# A minibinder for FeoA, side chain by side chain

The target is FeoA, a small protein of the ferrous iron transport system, from an unclassified Butyrivibrio.

Target sequence: MTLTDGEKNGIYLVKELNVEQSIYSKRLKSIGVTGGSHIKVINKKERGGVIIQVEKKQIALCRNVASGIIVEFEKKEYPEVM

Starting binder, 69 residues: SEKIREELMSEFFDVLEEVGKEPGKANEAEQNRIADLNEELFDALMKIDKKAFRRLKRQMKALARKIAQ

This is the structural model for those sequences.
């Protein structure tokens, strides 16, 4: 599955990055989006991009980029008060 | 034109990091606006449309400042 299939509040294990622009791919890796990393889906638009959290930062990924990030579902994580 | 695209890519990431620095402050509407602007910025970047890119970058930076308030 890809990040575009991800669900809000889902934690995903990144398996592979298939991002065409090499500088974009390198920048994603430098902020922690790389094989073996875990990321959380914060918000997604049905036919648009996603906002993810990696480490302590949120980053918006356009749909085309998100469709190139191969992931596996790990778990869902809700805010502790909810 | 590849060199220009790389320059715009660097500016793109700088703006993305700025808007994502305070993750708890953006409400859902602001998150949706960030996502929409991000799509438009990336599209302008890939087309090497510097005018559109600069305009959208200003809008994203303005949104980032509003969120930080």
């Amino acid at each position: 599955m890809t990040l575009t299939d991800g669900e809000k509040n889902g934690i995903y294990l990144v398996k592979e990055l298939n991002v065409e622009q090499s500088i974009y791919s390198k920048r994603l890796k430098s902020i922690g989006v790389t094989g073996g990393s875990h990321i959380k889906v914060i918000n997604k638009k049905e036919r648009g991009g996603v906002i993810i959290q990696v480490e302590k930062k949120q980053i918006a990924l356009c749909r085309n980029v998100a469709s190139g990030i191969i992931v596996e579902f790990e778990k869902k994580e809700y805010p502790e008060v909810m | 034109s590849e060199k220009i695209r790389e320059e715009l890519m660097s500016e793109f990431f700088d703006v993305l990091e700025e808007v994502g620095k305070e993750p708890g402050k953006a409400n859902e509407a602001e998150q949706n606006r960030i996502a929409d602007l991000n799509e438009e910025l990336f599209d302008a970047l890939m087309k090497i449309d510097k005018k559109a890119f600069r305009r959208l970058k200003r809008q994203m930076k303005a949104l980032a400042r509003k969120i930080a308030q």

The site on FeoA spans a helical patch around Y24 and R27, strands carrying N43, K45, I51 and Q58 to L61, and the adjoining C62 and R63. The binder meets it with two helices.

All structures and binding effects here are computed by a model, not measured. Each mutant is made from the working design, the best so far, and compared with it.

## Along the target's strands

Binder N38, in helix 2, lies against target A60 and hydrogen-bonds to its backbone. What does the substitution N38F do?

Result: Predicted binding is far weaker, and the starting design stays. The mutant cannot be placed reliably, so its contacts are unknown. Phenylalanine cannot form that hydrogen bond, and its ring may be too large for the space.

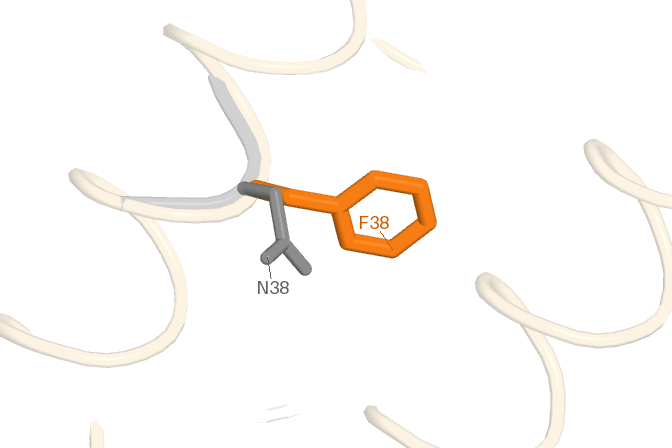
N38F, with the old binder laid onto the new pose, the old side chain gray and the new one orange; target residues, blue in other close-ups, are too distant to draw. Here and below, any dashes link polar atoms that lie close in one sampled model; only those that persist from model to model count as bonds in the text.

Binder P23, in helix 1, rests on target Q58. How does P23N fare?

Result: It ranks about the same and is not kept. The asparagine hydrogen-bonds to Q58 and also touches target I51. However, hydrogen bonds from binder G20 to target Q58 and from binder Q31 to target N43 disappear, so gains and losses may cancel.

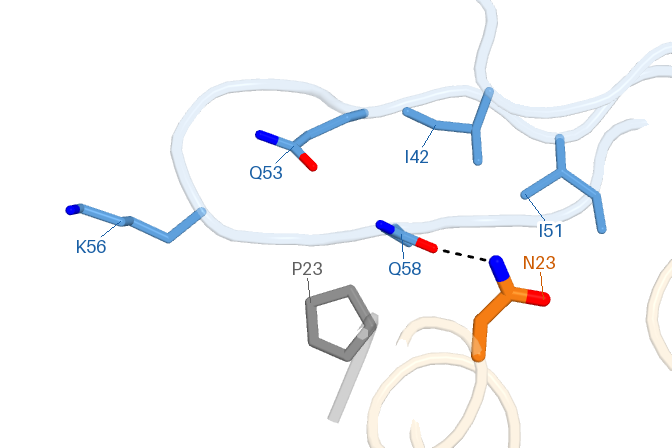
P23N with target I42, I51, Q53, K56 and Q58.

Binder A35, in helix 2, touches only target K45. What follows from A35L?

Result: The mutant is a better predicted binder and becomes the working design. Leucine reaches target K44, K45, G49, V50 and I51, although binder Q31 stops packing against target N43. The larger nonpolar side chain probably covers strand surface that alanine leaves open.

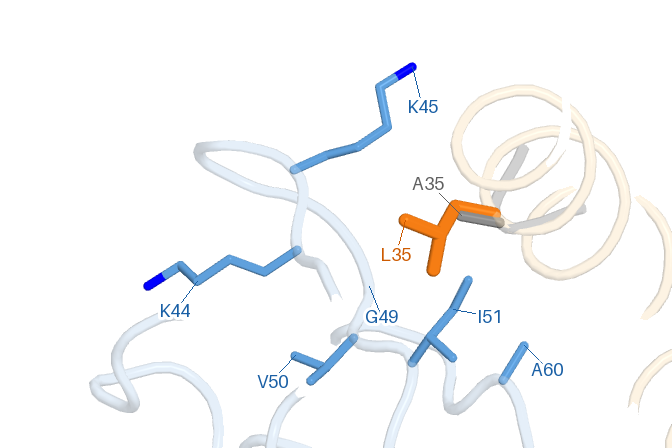
A35L with target K44, K45, G49, V50, I51 and A60.

## The rim and the strand face

Binder E6, early in helix 1, has no stable target contact in the working design. How does E6A compare?

Result: Predicted binding is essentially unchanged, and E6 stays. Alanine only grazes target I23, suggesting that this peripheral position contributes little.

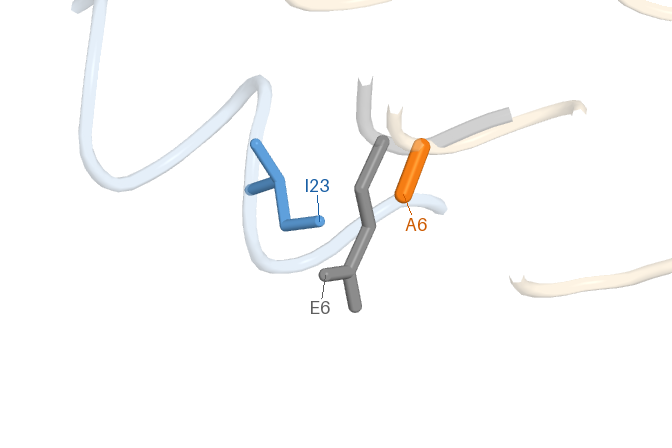
E6A beside target I23.

Binder S10 makes no lasting contact, binder E28 brushes target K8 and N43, and binder L35 covers the strand patch around target K45 and I51. What do S10N, E28D and L35R do together?

Result: The mutant ranks far worse and is dropped. No dependable pose emerges. Placing a charged arginine in leucine's close-packed site, beside target K44 and K45, is a plausible cause, but the substitutions are not tested separately.

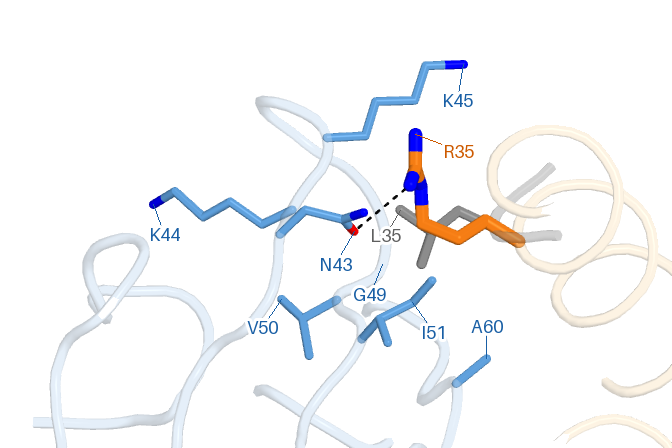
L35R with target N43, K44, K45, G49, V50, I51 and A60.

## Around target Y24 and C62

Binder F12 and F42 both lean on target Y24, and F42 also meets target C62. Binder I34 skims target I51 and A60. Where does a mutant with F12Y, I34K and F42D rank?

Result: It ranks worse and is set aside. Binder Y12 hydrogen-bonds to the target C62 backbone and touches V65, binder D42 touches C62 and hydrogen-bonds to target N64, and binder K34 hardly reaches target Q58. Helix 1 gains other contacts, including a salt bridge from binder R5 to target E20. These may not repay the loss of both ring contacts with target Y24 and of binder E39's hydrogen bond to target G49.

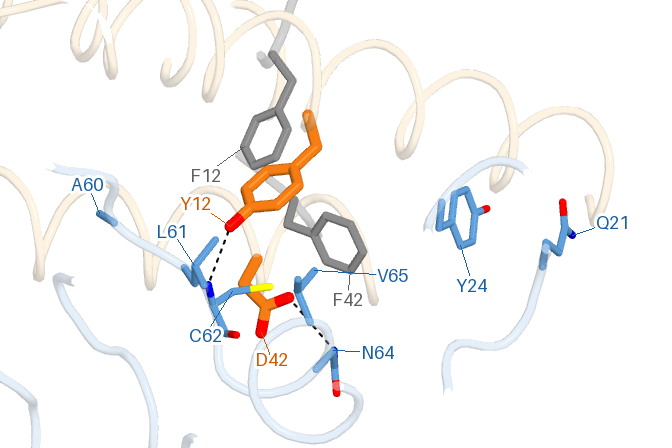
F42D and F12Y with target residues including Y24, C62, N64 and V65.

Binder L16 contacts target I59, binder Q31 hydrogen-bonds to target N43 and touches I51, and binder N38 bonds to the target A60 backbone. What is the effect of L16Y, Q31T and N38I?

Result: This mutant is predicted to bind worse, so the working design stands. The tyrosine meets target A60 and L61 and bonds to the C62 backbone, the threonine touches N43 and I51, and the isoleucine touches C62. Losing the hydrogen bonds at binder positions 31 and 38 may outweigh these contacts, which would agree with N38F.

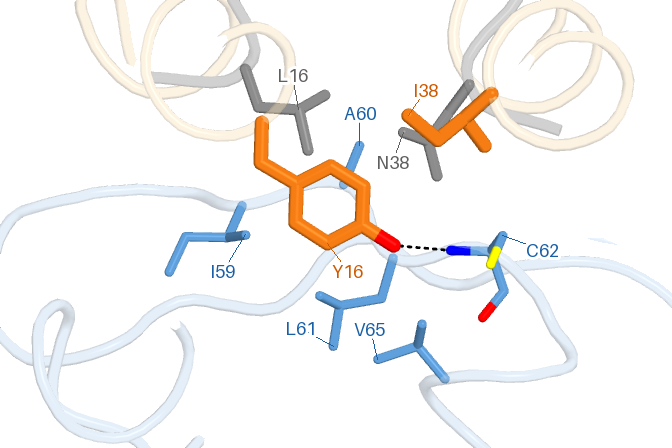
L16Y and N38I with target I59, A60, L61, C62 and V65.

Binder E39 hydrogen-bonds to the backbone of target G49 and R63 and touches C62, while binder F12 and F42 rest on target Y24. What happens with F12I, E39P and F42L?

Result: The mutant is a far poorer predicted binder and is discarded. Its placement is too uncertain to read contacts from. Proline cannot make glutamate's hydrogen bonds and may distort helix 2, but two aromatic rings go at the same time, so the cause stays open.

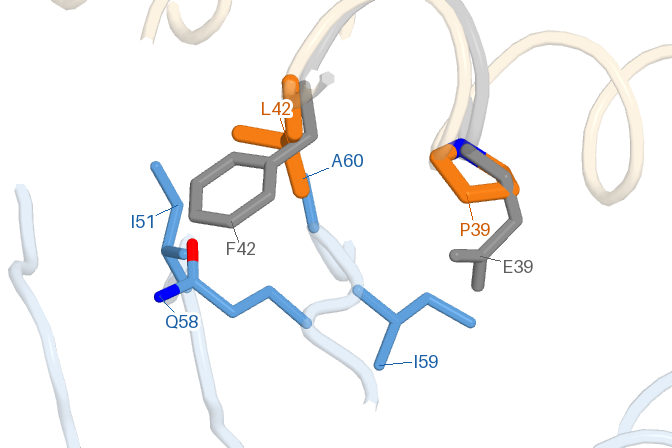
F42L and E39P, with the old binder laid onto the new pose, near target I51, Q58, I59 and A60.

Binder F42, in helix 2, spans target Y24 and C62. What does F42G do alone?

Result: Predicted binding is weaker, and F42 stays. Glycine holds no target contact, and binder F12 shifts from Y24 to C62. Binder F13 and L16 pick up target L28 and A60 respectively, apparently too little to replace the ring. Glycine may also loosen the helix.

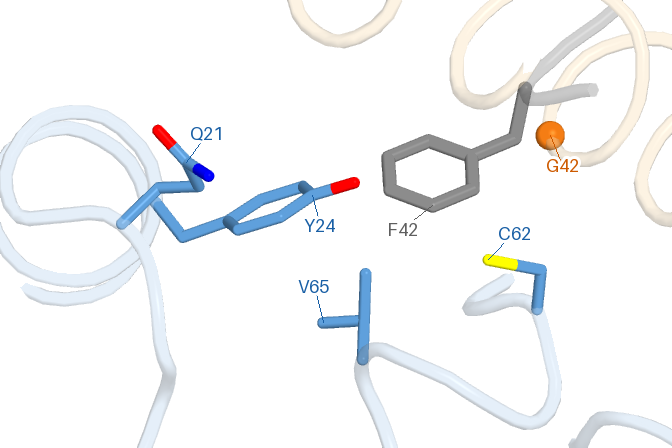
F42G with target Q21, Y24, C62 and V65.

## The target's helical patch and neighboring strands

Binder F12, in helix 1, sets its ring against target Y24. How does F12H fare?

Result: It is predicted to bind far better and becomes the working design. Histidine hydrogen-bonds to Y24, and binder F13 gains target L28 and I31, while binder N38 loses its packing against target A60. A smaller, polar side chain probably suits the tyrosine's hydroxyl and may let F13 settle more fully.

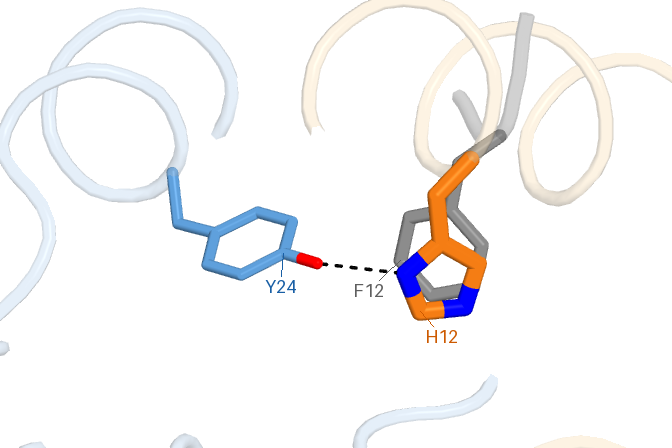
F12H beside target Y24.

Binder F13 now sits among target Y24, R27, L28, I31 and I59. What comes of F13E?

Result: The mutant ranks far worse, so F13 remains. Glutamate touches only R27. Binder E6 and L16 lose target I23 and I59 respectively, and binder D14 loses its salt bridge to R27. This largely hydrophobic patch seems to tolerate a carboxylate poorly, even with an arginine nearby.

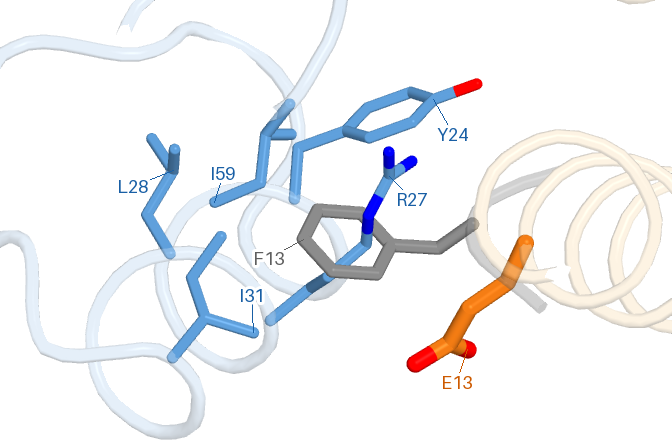
F13E with target Y24, R27, L28, I31 and I59.

Binder H12 hydrogen-bonds to target Y24, binder P23 lies against target K57 and Q58, and binder L45 just reaches Y24. How do H12Q, P23I and L45V act together?

Result: Predicted binding is stronger, and all three substitutions enter the working design. Glutamine keeps the bond to Y24, valine remains marginal, and isoleucine contacts target I51, Q58 and I59. Binder S10 gains hydrogen bonding to target R27, binder G24 replaces G20 as a backbone partner for target Q58, and binder F13 leaves target Y24. Broader nonpolar packing at binder position 23 is a reasonable explanation, though no mutant isolates it.

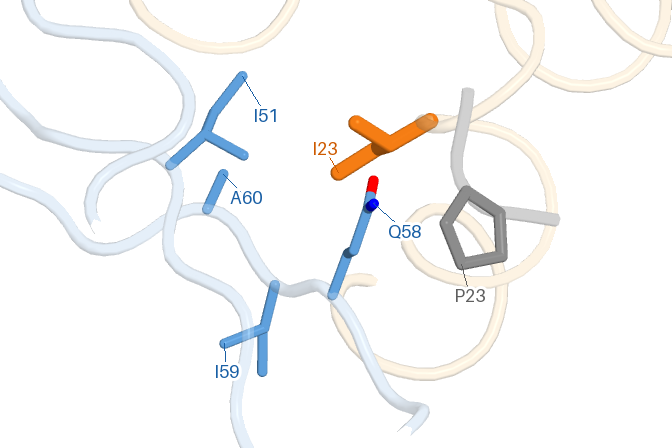
P23I, with the old binder laid onto the new pose, beside target I51, Q58, I59 and A60.

## Around target R27 and K45

Binder D14 and D36 form salt bridges with target R27 and K45 respectively, and binder L35 covers its strand patch. What do D14E, L35A and D36V do?

Result: They give a far poorer predicted binder, which is not kept. The glutamate scarcely meets R27, the alanine and valine touch only K45, and binder S10 loses a hydrogen bond to R27. The earlier A35L result suggests that removing leucine accounts for part of the drop, and the lost salt bridges may add to it. Keeping a charge, as D14E does, need not keep a bridge.

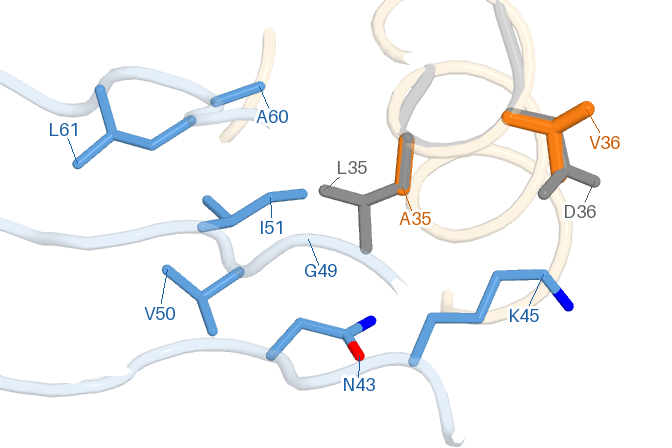
L35A and D36V with target residues including K45, G49, V50 and I51.

Binder D14 and D36 hold those same bridges, and binder E39 bonds to the backbone of target G49 and R63. How does a mutant with D14K, D36Q and E39S compare?

Result: It is predicted to bind worse and is left behind. The lysine only brushes target R27, the glutamine hydrogen-bonds to K45, and the serine grazes C62. Binder N32 also loses target N43 and K45. Removing three acidic groups from a face that meets positive charges is probably unfavorable, though their shares cannot be separated.

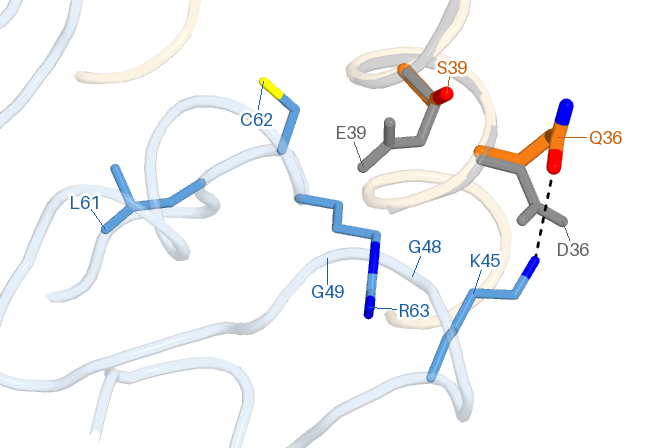
E39S and D36Q with target K45, G48, G49, L61, C62 and R63.

## Around target I51

Binder I23 contacts target I51, Q58 and I59. What does I23L do?

Result: The mutant ranks about level, and isoleucine stays. Leucine touches the same residues, although binder G24 loses its backbone hydrogen bond to Q58. The site appears to accept either branching pattern.

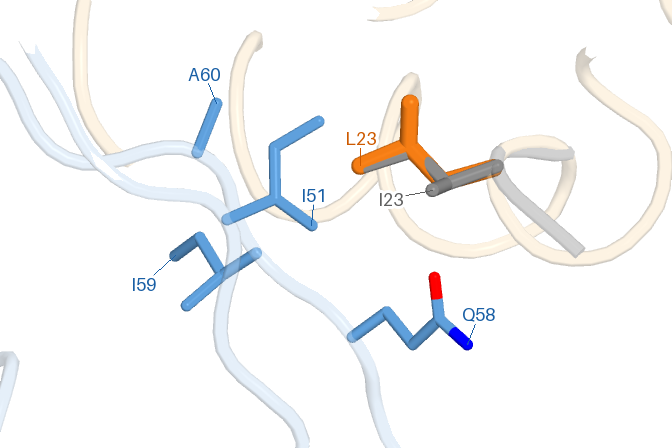
Binder I23L with target I51, Q58, I59 and A60.

Binder L35 lies across target K44, K45, G49, V50 and I51. How does L35M fare?

Result: Predicted binding is much the same, and leucine stays. Methionine covers that patch plus target N43. Binder E28 gains a salt bridge to target K8 and a hydrogen bond to N43, binder Q12 adds packing against target Y24, and binder N32 loses its bond to N43. The extra contacts bring no clear advantage, perhaps because leucine already fills the site.

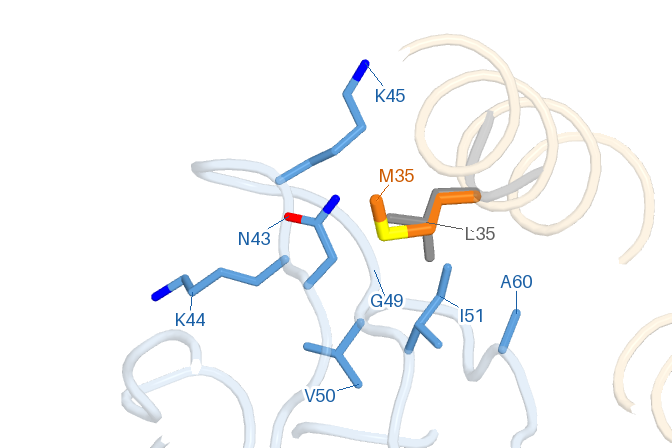
L35M with target N43, K44, K45, G49, V50, I51 and A60.

## The whole interface

The best design carries F12Q (by way of histidine), P23I, A35L and L45V. It ranks far better than the start, and its interface is predicted with confidence.

Final sequence: SEKIREELMSEQFDVLEEVGKEIGKANEAEQNRILDLNEELFDAVMKIDKKAFRRLKRQMKALARKIAQ

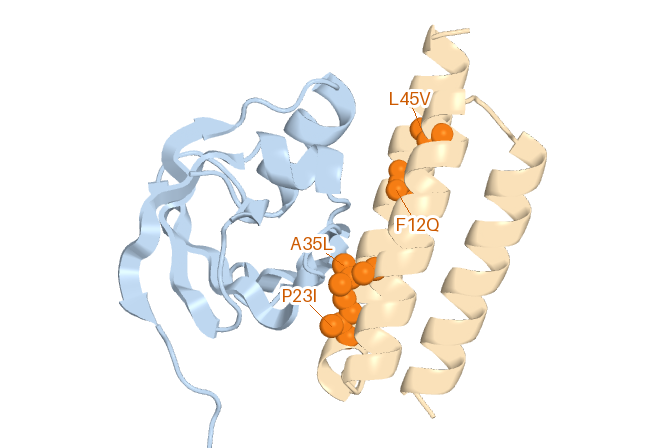
The final complex, with the target pale blue, the binder pale orange and side chains that differ from the start as orange spheres.

On binder helix 1, the predictions favor histidine or glutamine at position 12 to hydrogen-bond with target Y24, and phenylalanine at 13 against target L28, I31 and I59. Isoleucine and leucine serve about equally at binder position 23. On helix 2, they favor leucine or methionine at 35 to cover the strands, and phenylalanine at 42 against target Y24 and C62.

They also favor keeping binder N38 and E39 as partners for the target's backbone, and binder D14 and D36 opposite target R27 and K45, although most of that evidence comes from combined substitutions. The changes to avoid, by these predictions, are an acidic residue at binder position 13, alanine or probably arginine at 35, a bulky nonpolar ring at 38, and glycine at 42.